Target, a flavin reductase from Micromonosporaceae (possibly a single domain of it): MEHNPDRPSWRCGVCGLPWPCDPAREHLARGRNRVDLAVLMWDHLEEAARDMPQAPASDLFDRFLRWTS

Starting binder, a nanobody: QVQLVESGGGLVQPGGSLRLSCAASGFTFSDYSMGWFRQDPGKEREFVAALFISLGFAAYADSVKGRFTISRDNAKNTLYLQMNNPKPEDTAVYYCARLKLGHPAIVPELWDYWGQGTQVTVSS

Predicted structure:
Amino acid sequence: MEHNPDRPSWRCGVCGLPWPCDPAREHLARGRNRVDLAVLMWDHLEEAARDMPQAPASDLFDRFLRWTS
Amino acid sequence: QVQLVESGGGLVQPGGSLRLSCAASGFTFSDYSMGWFRQDPGKEREFVAALFISLGFAAYADSVKGRFTISRDNAKNTLYLQMNNPKPEDTAVYYCARLKLGHPAIVPELWDYWGQGTQVTVSS
């Protein structure tokens, strides 16, 4: 089963943890250099910000982008 | 032509403070996210702090949170890094950088212009 987010909660549909969970991070990074990964995860951050307008931007940055460096 | 010129580096004692400046020219400064990176010889440039315009916030490397503060003065086209309580591991060349438009990131490849750097040395 692929670890994809359920929207609008952005929890993993498989494990129930906040997405991206560890298996999702591994899958997202596979076959991508760090620039392509950073661009992909920024696009997901924008989607998540629209679904979760009350989430602080710094929390979304830490969750979606920090691990990609 | 875009220019970024860092200043304010030097020798500082642990627990002291130092303020770095970056004078920007050749572009509309207020339109760009700006940041600070640092580098030891032989290593990659490491993210320190950034002001992200599109997100409306400042981000910091975990190693400097609570000690360093990034700020900017758009009227003076100047970016700042206030370094409080520096530690010996903060010793590095500090670079001012401009983010490519489009995607906030802390990976160096997405930053298109860089200053010449200013040395900060924290005595051990």
């Amino acid at each position: 089963m692929e670890h994809n987010p359920d929207r609008p909660s952005w929890r993993c549909g498989v494990c129930g943890l906040p997405w991206p969970c560890d298996p999702a991070r591994e899958h997202l990074a596979r076959g991508r250099n760090r620039v392509d990964l950073a661009v992909l995860m920024w696009d997901h951050l924008e989607e998540a910000a629209r679904d979760m307008p009350q989430a602080p931007a710094s929390d979304l940055f830490d969750r979606f982008l920090r691990w990609t460096s | 032509q875009v220019q970024l010129v860092e200043s304010g580096g030097g020798l500082v004692q642990p627990g002291g403070s130092l303020r770095l400046s970056c004078a920007a020219s050749g572009f509309t400064f207020s339109d760009y996210s700006m940041g600070w990176f640092r580098q030891d010889p032989g290593k990659e440039r490491e993210f320190v702090a950034a002001l992200f315009i599109s997100l409306g916030f400042a981000a910091y490397a975990d190693s400097v949170k609570g000690r360093f503060t990034i700020s900017r003065d758009n009227a003076k086209n100047t970016l700042y890094l206030q370094m409080n309580n520096p530690k010996p591991e903060d010793t590095a060349v500090y670079y001012c950088a401009r983010l490519k438009l489009g995607h906030p990131a802390i990976v160096p490849e997405l930053w298109d212009y860089w200053g010449q750097g200013t040395q900060v040395t924290v005595s051990s």

The site is a mostly helical surface. Target Val35, Ala38, Val39, Trp42 and Phe61 offer nonpolar contacts to the nanobody's CDR2 and CDR3 loops, while target Arg34 and Arg66 form salt bridges with its acidic residues. All structures and binding outcomes here are computed predictions, and none comes from an assay.

Numbering runs sequentially along each chain, without an antibody scheme, and residues belong to the nanobody unless marked as the target's. Each mutant is built on and compared with the current lead, initially the starting binder.

We begin with p.His103Phe, at a CDR3 residue resting against target Val39. Following this change, the binder is predicted to hold the target about as tightly as before, so histidine stays. The phenyl ring also reaches target Trp42, but an added contact need not bring added affinity.

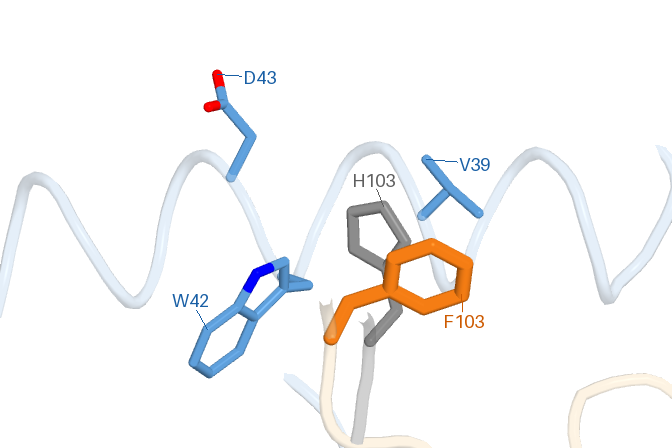
The p.His103Phe change beside target Val39, Trp42 and Asp43, with the old side chain gray, the new one orange and target residues blue. In every panel, a dashed line is a polar contact in that particular model; the text follows the consensus of the predictions, so the two can differ.

In p.Leu55Trp/p.Gly102Trp/p.Pro104Trp, CDR2's Leu55 and CDR3's Pro104 start out touching target Trp42, while Gly102 has no steady partner. Predicted affinity decreases relative to the current lead. The mutant cannot be placed reliably on the target; three bulky indole rings may be too much for this space.

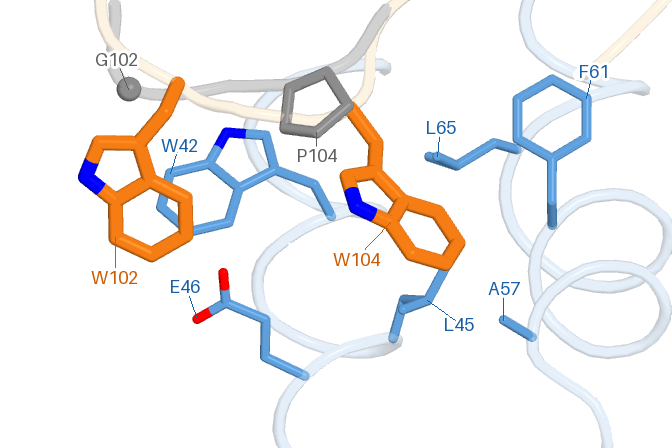
The p.Pro104Trp and p.Gly102Trp changes with target Trp42, Leu45, Glu46, Ala57, Phe61 and Leu65.

The p.Phe57Leu change replaces a CDR2 ring lying against target Ala57, Ser58 and Phe61. The complex is expected to form more readily, and this mutant becomes the current lead. Leucine keeps the contacts with target Ser58 and Phe61, suggesting that a smaller, flexible hydrophobic side chain fits this helix better.

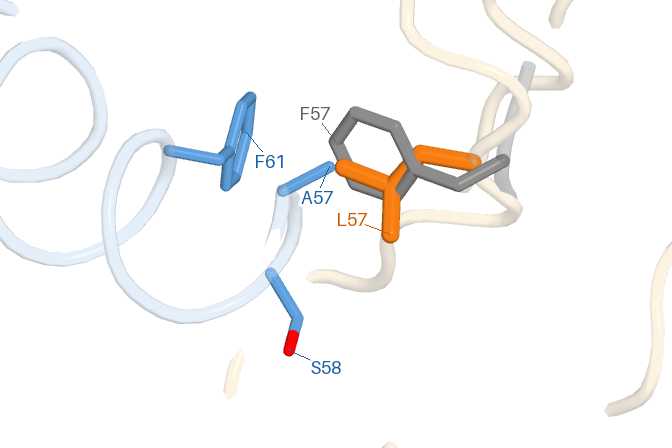
The p.Phe57Leu change with target Ala57, Ser58 and Phe61.

Next comes p.Leu57Gln/p.Ile106Met/p.Glu109Asp. Leu57 meets target Ser58 and Phe61; Ile106 meets target Phe61, Arg66 and Ser69; and Glu109 pairs with target Arg34 while touching target Val35. For predicted binding, the combination is strongly detrimental. No dependable binding arrangement emerges. Glutamine brings polarity to a hydrophobic contact and aspartate shortens the salt bridge's reach, but no single change can be blamed.

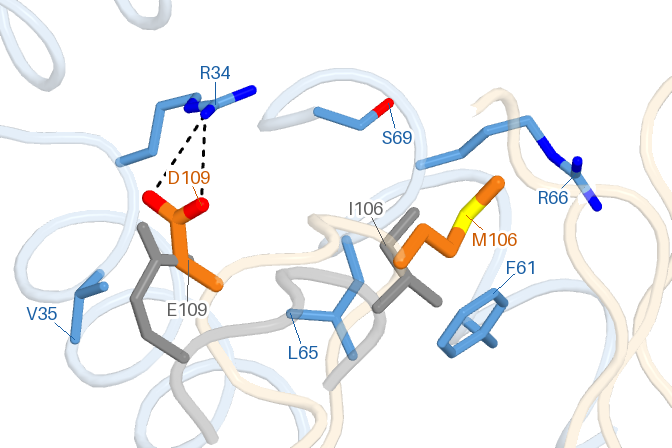
The p.Ile106Met and p.Glu109Asp changes with target Arg34, Val35, Phe61, Leu65, Arg66 and Ser69.

With p.Phe52Ile, we alter another CDR2 ring that touches target Phe61. The prediction flags this mutant as probably a looser binder than the current lead. Isoleucine still reaches target Phe61, so the contacts alone do not explain the loss.

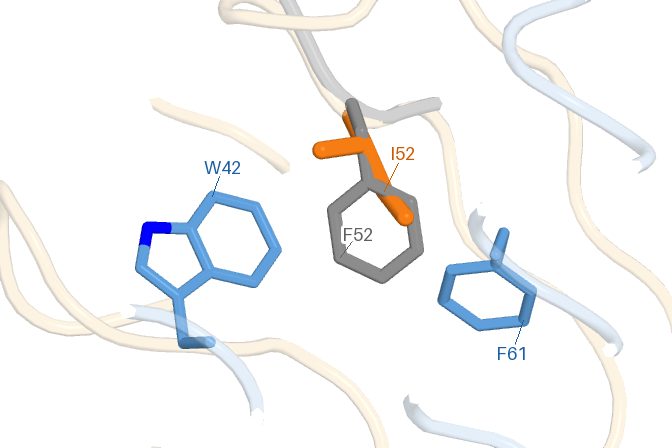
The p.Phe52Ile change with target Trp42 and Phe61.

The mutant p.Gly102Ser/p.Pro104Val/p.Val107Pro lies wholly in CDR3. Gly102 now grazes target Trp42, Pro104 rests on it, and Val107 meets target Arg34, Val35 and Ala38. In the computational screen, these changes are predicted to weaken binding greatly. The binder's position becomes uncertain, perhaps because removing one proline and adding another reshapes the loop.

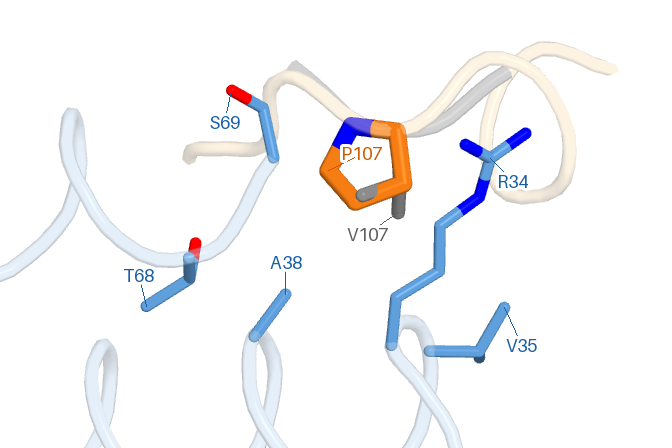
The p.Val107Pro change with target Arg34, Val35, Ala38, Thr68 and Ser69.

In p.Gly102Arg/p.Ile106Thr/p.Pro108Leu, Ile106 is the main contact residue, touching target Phe61, Arg66 and Ser69. Gly102 and Pro108 only brush target Trp42 and Arg34, respectively. This binder is predicted to bind far less tightly. It has no trustworthy placement; lost hydrophobic surface at 106, a new charge and a looser backbone could each contribute.

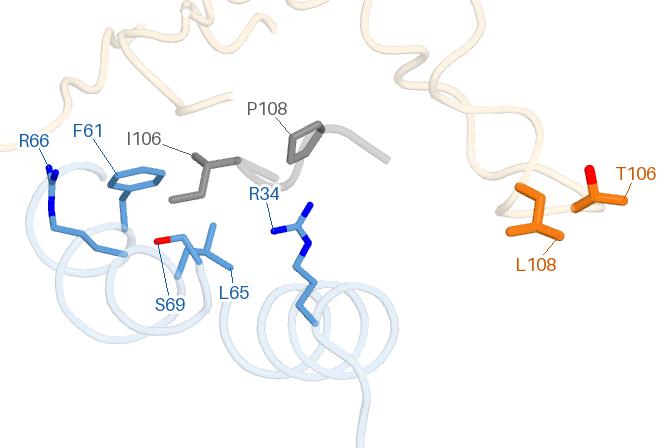
The p.Ile106Thr and p.Pro108Leu changes, laid onto the earlier design's pose, with target Arg34, Phe61, Leu65, Arg66 and Ser69.

The mutant p.Leu55Val/p.Gly102Asn/p.Ile106Asn also replaces Gly102 and Ile106, along with Leu55, which now lightly touches target Leu45 and Ala57. Computed affinity decreases sharply. Again the complex is poorly defined. Every mutant replacing Ile106 so far has fared badly, which hints at its importance, though each carries other changes.

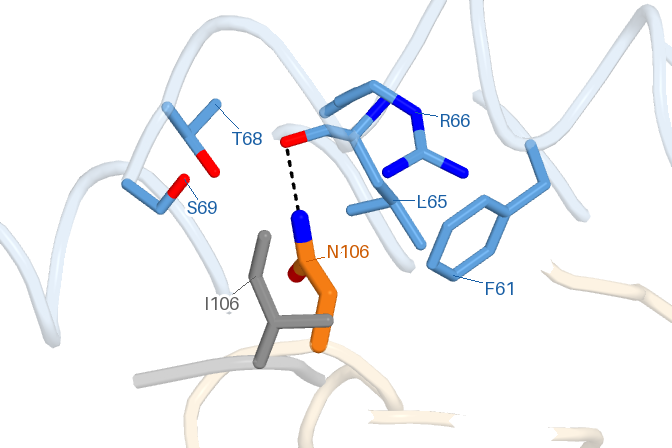
The p.Ile106Asn change with target Phe61, Leu65, Arg66, Thr68 and Ser69.

Now consider p.Phe52Tyr/p.Leu57Ile/p.Gly102Ser. Phe52 and Leu57 share target Phe61, Leu57 also meets target Ser58, and Gly102 skims target Trp42. The complex is expected to form less readily. Both CDR2 residues keep their partners, Ile57 adds target Ala57, and Pro104 gains target Leu65, while Ser102 has no steady contact. These shifts offer no clear cause.

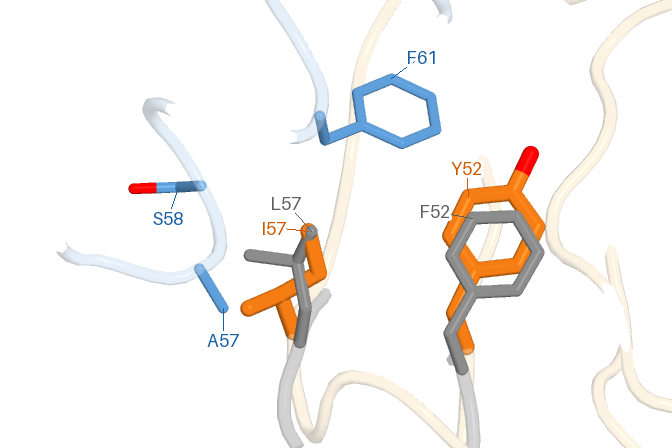
The p.Leu57Ile and p.Phe52Tyr changes with target Ala57, Ser58 and Phe61.

In p.Phe52Ile/p.Gly102Asn/p.Trp111Tyr, the outgoing Phe52 touches target Phe61, Gly102 grazes target Trp42, and CDR3's Trp111 has no steady partner. The combination is predicted to benefit binding, and all three changes enter the current lead. Ile52 spans target Trp42 and Phe61, while Asn102 only skims the tryptophan and Tyr111 makes no steady contact.

Elsewhere, Leu55 gains target Leu45 and Pro104 gains target Ala38 and Val39, as Ile106 loses target Ser69 and Val107 loses target Arg34. The loops seem to settle differently on the hydrophobic surface. Since p.Phe52Ile alone was unfavorable, the gain appears to depend on its companions.

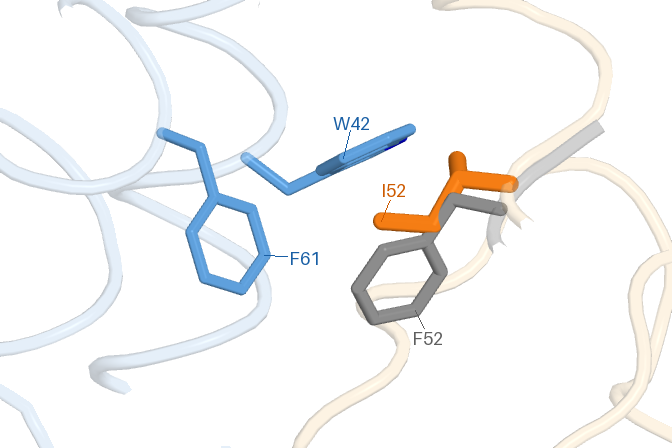
The p.Phe52Ile change with target Trp42 and Phe61.

The p.Ala105Ser change adds a hydroxyl to a CDR3 residue in slight contact with target Leu65. The prediction marks this mutant as probably much looser. Ser105 brushes target Ala38 instead. Ile106 picks up target Arg66 and Ser69, and Val107 picks up target Ala38, but the recently gained contacts of Leu55 and Pro104 with target Leu45, Ala38 and Val39 disappear. A polar group here may push the loop out of its favorable seat.

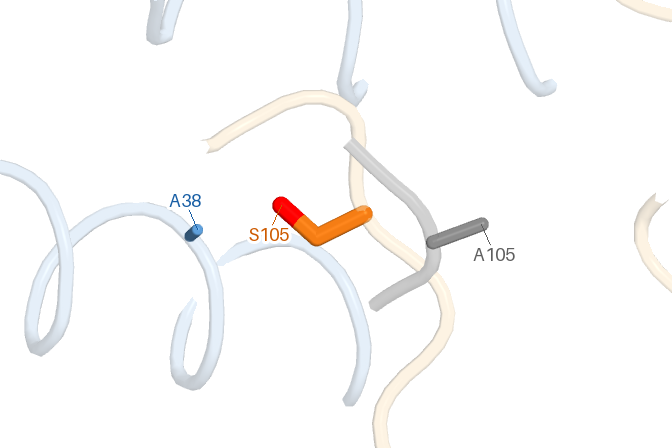
The p.Ala105Ser change with target Ala38.

In CDR1, p.Asp31Ser removes a charge from a residue with no steady target contact. The screen predicts essentially unchanged binding, and aspartate is retained. Serine finds no partner either, consistent with a position outside the interface.

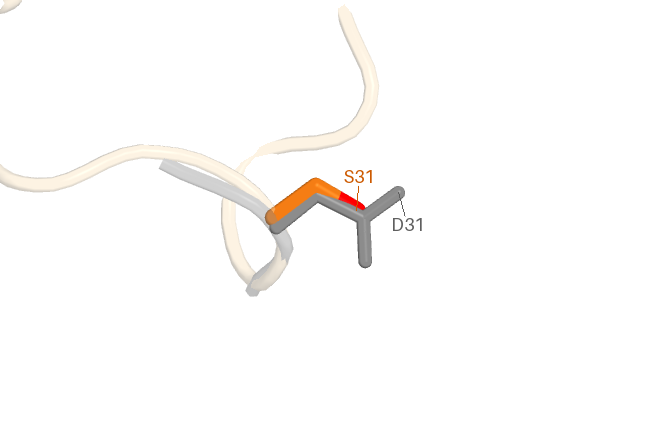
The p.Asp31Ser change, with no target residue close enough to be drawn.

The p.Val107Trp change enlarges a side chain sitting against target Val35. The resulting binder is predicted to bind less tightly. Tryptophan touches target Arg34, Val35 and Ser69 and hydrogen-bonds to the backbone of that arginine. The cost of accommodating its bulk may outweigh these contacts.

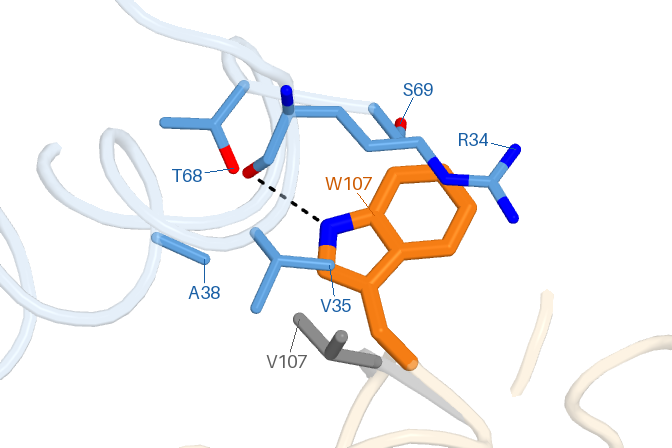
The p.Val107Trp change with target Arg34, Val35, Ala38, Thr68 and Ser69.

With p.Pro104Lys, we replace a ring nestled among target Ala38, Val39, Trp42 and Leu65. Predicted affinity falls steeply. Lysine keeps target Trp42 and forms a salt bridge with target Glu46, but gives up proline's other partners. Ile106 also loses target Leu65, and Leu110 loses target Val35. An ion pair is apparently poor compensation for a compact nonpolar ring that also restrains the backbone.

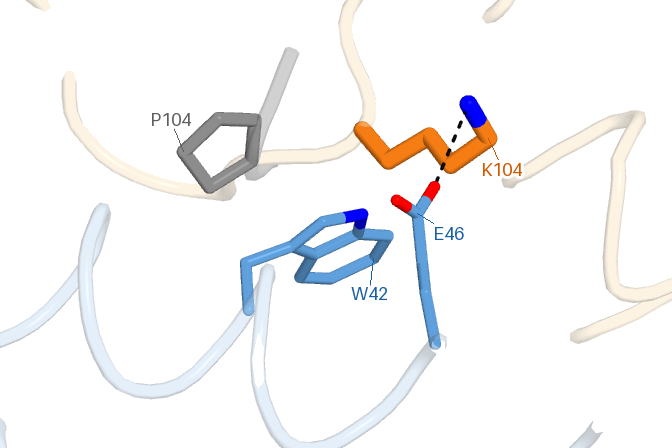
The p.Pro104Lys change with target Trp42 and Glu46, the old binder laid onto the new pose.

The p.Leu101Gly change removes a CDR3 side chain that has no steady target partner. The complex is expected to form more readily, making this mutant the current lead. Glycine makes no steady contact itself, and Leu110 loses target Val35, but neighboring Asn102 now lies against target Trp42 and hydrogen-bonds to it and to target Glu46. Glycine's backbone freedom probably lets the asparagine move into place.

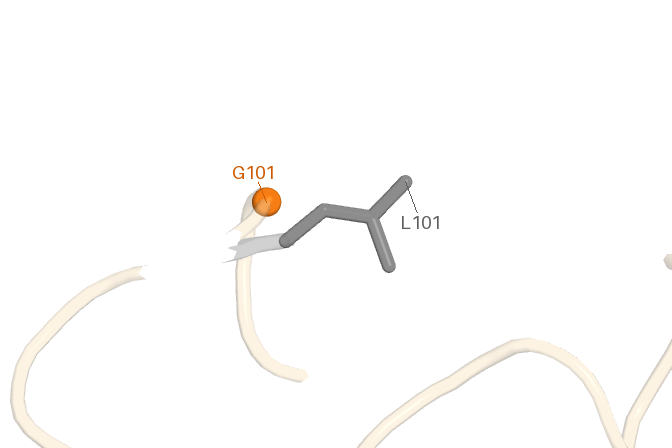
The p.Leu101Gly change, with no target residue close enough to be drawn.

In p.Ser54Asn/p.Leu55Asn/p.Asn102Tyr, Ser54 starts out brushing target Trp42 and Glu46, Leu55 rests on target Trp42 and Leu45, and Asn102 supplies the hydrogen bonds just described. The combination is predicted to be highly detrimental to binding. No reliable complex emerges. Losing leucine's hydrophobic surface or asparagine's bonding geometry could account for this, but the effects cannot be separated.

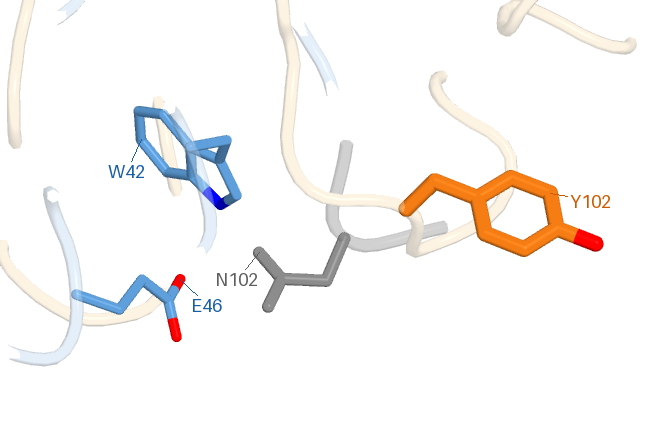
The p.Asn102Tyr change with target Trp42 and Glu46.

The p.Leu57Ile change, on its own, moves the branch point of a side chain now touching target Ala57, Ser58 and Phe61. The prediction flags it as probably looser than the current lead. Isoleucine keeps target Ala57 and Ser58 but loses target Phe61. The earlier Ile57 mutant kept that contact and also fell behind, so leucine's shape may matter beyond any one contact.

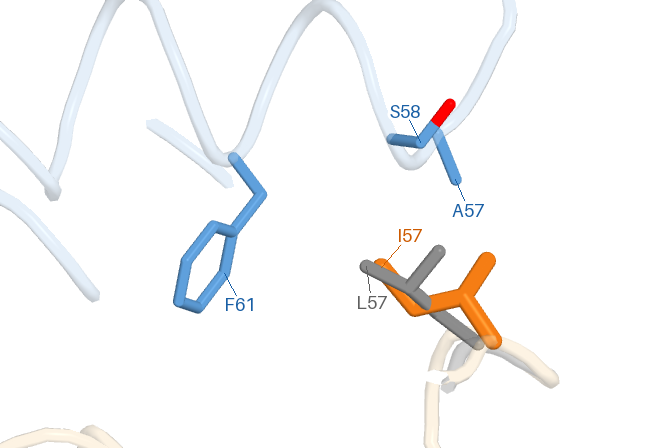
The p.Leu57Ile change with target Ala57, Ser58 and Phe61.

The best design overall is p.Phe52Ile/p.Phe57Leu/p.Leu101Gly/p.Gly102Asn/p.Trp111Tyr, with a confidently modelled interface and far stronger predicted binding than the starting nanobody.

Final sequence: QVQLVESGGGLVQPGGSLRLSCAASGFTFSDYSMGWFRQDPGKEREFVAALIISLGLAAYADSVKGRFTISRDNAKNTLYLQMNNPKPEDTAVYYCARLKGNHPAIVPELYDYWGQGTQVTVSS

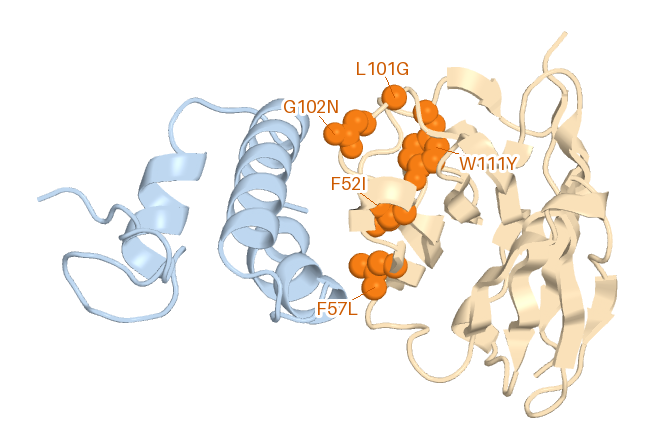
The whole final complex, with the target pale blue, the binder pale orange and side chains that differ from the start as orange spheres.

For this target, the predictions favor modestly sized nonpolar side chains around its Trp42 and Phe61. Ile52 spans both rings, though it is favored only alongside other changes. Leu55 covers target Trp42 and Leu45, while position 57 prefers leucine to phenylalanine or isoleucine. In CDR3, Pro104 fits among target Ala38, Val39, Trp42 and Leu65, Ile106 meets target Phe61 and Leu65, and compact Val107 rests on target Val35.

Polar contacts border this core. Asn102, apparently helped by flexible Gly101, bonds to target Trp42 and Glu46, and Glu109 pairs with target Arg34. In the framework, the Tyr60 backbone and Asp62 engage target Arg66, and Lys65 pairs with target Asp62, although these positions are untested.

The predictions discourage lysine at 104, a hydroxyl at 105 and a bulky ring at 107, and less directly, polar replacements at 55, 57 and 106. They favor keeping the loops seated on the hydrophobic surface over adding a salt bridge or hydrogen bond at its expense.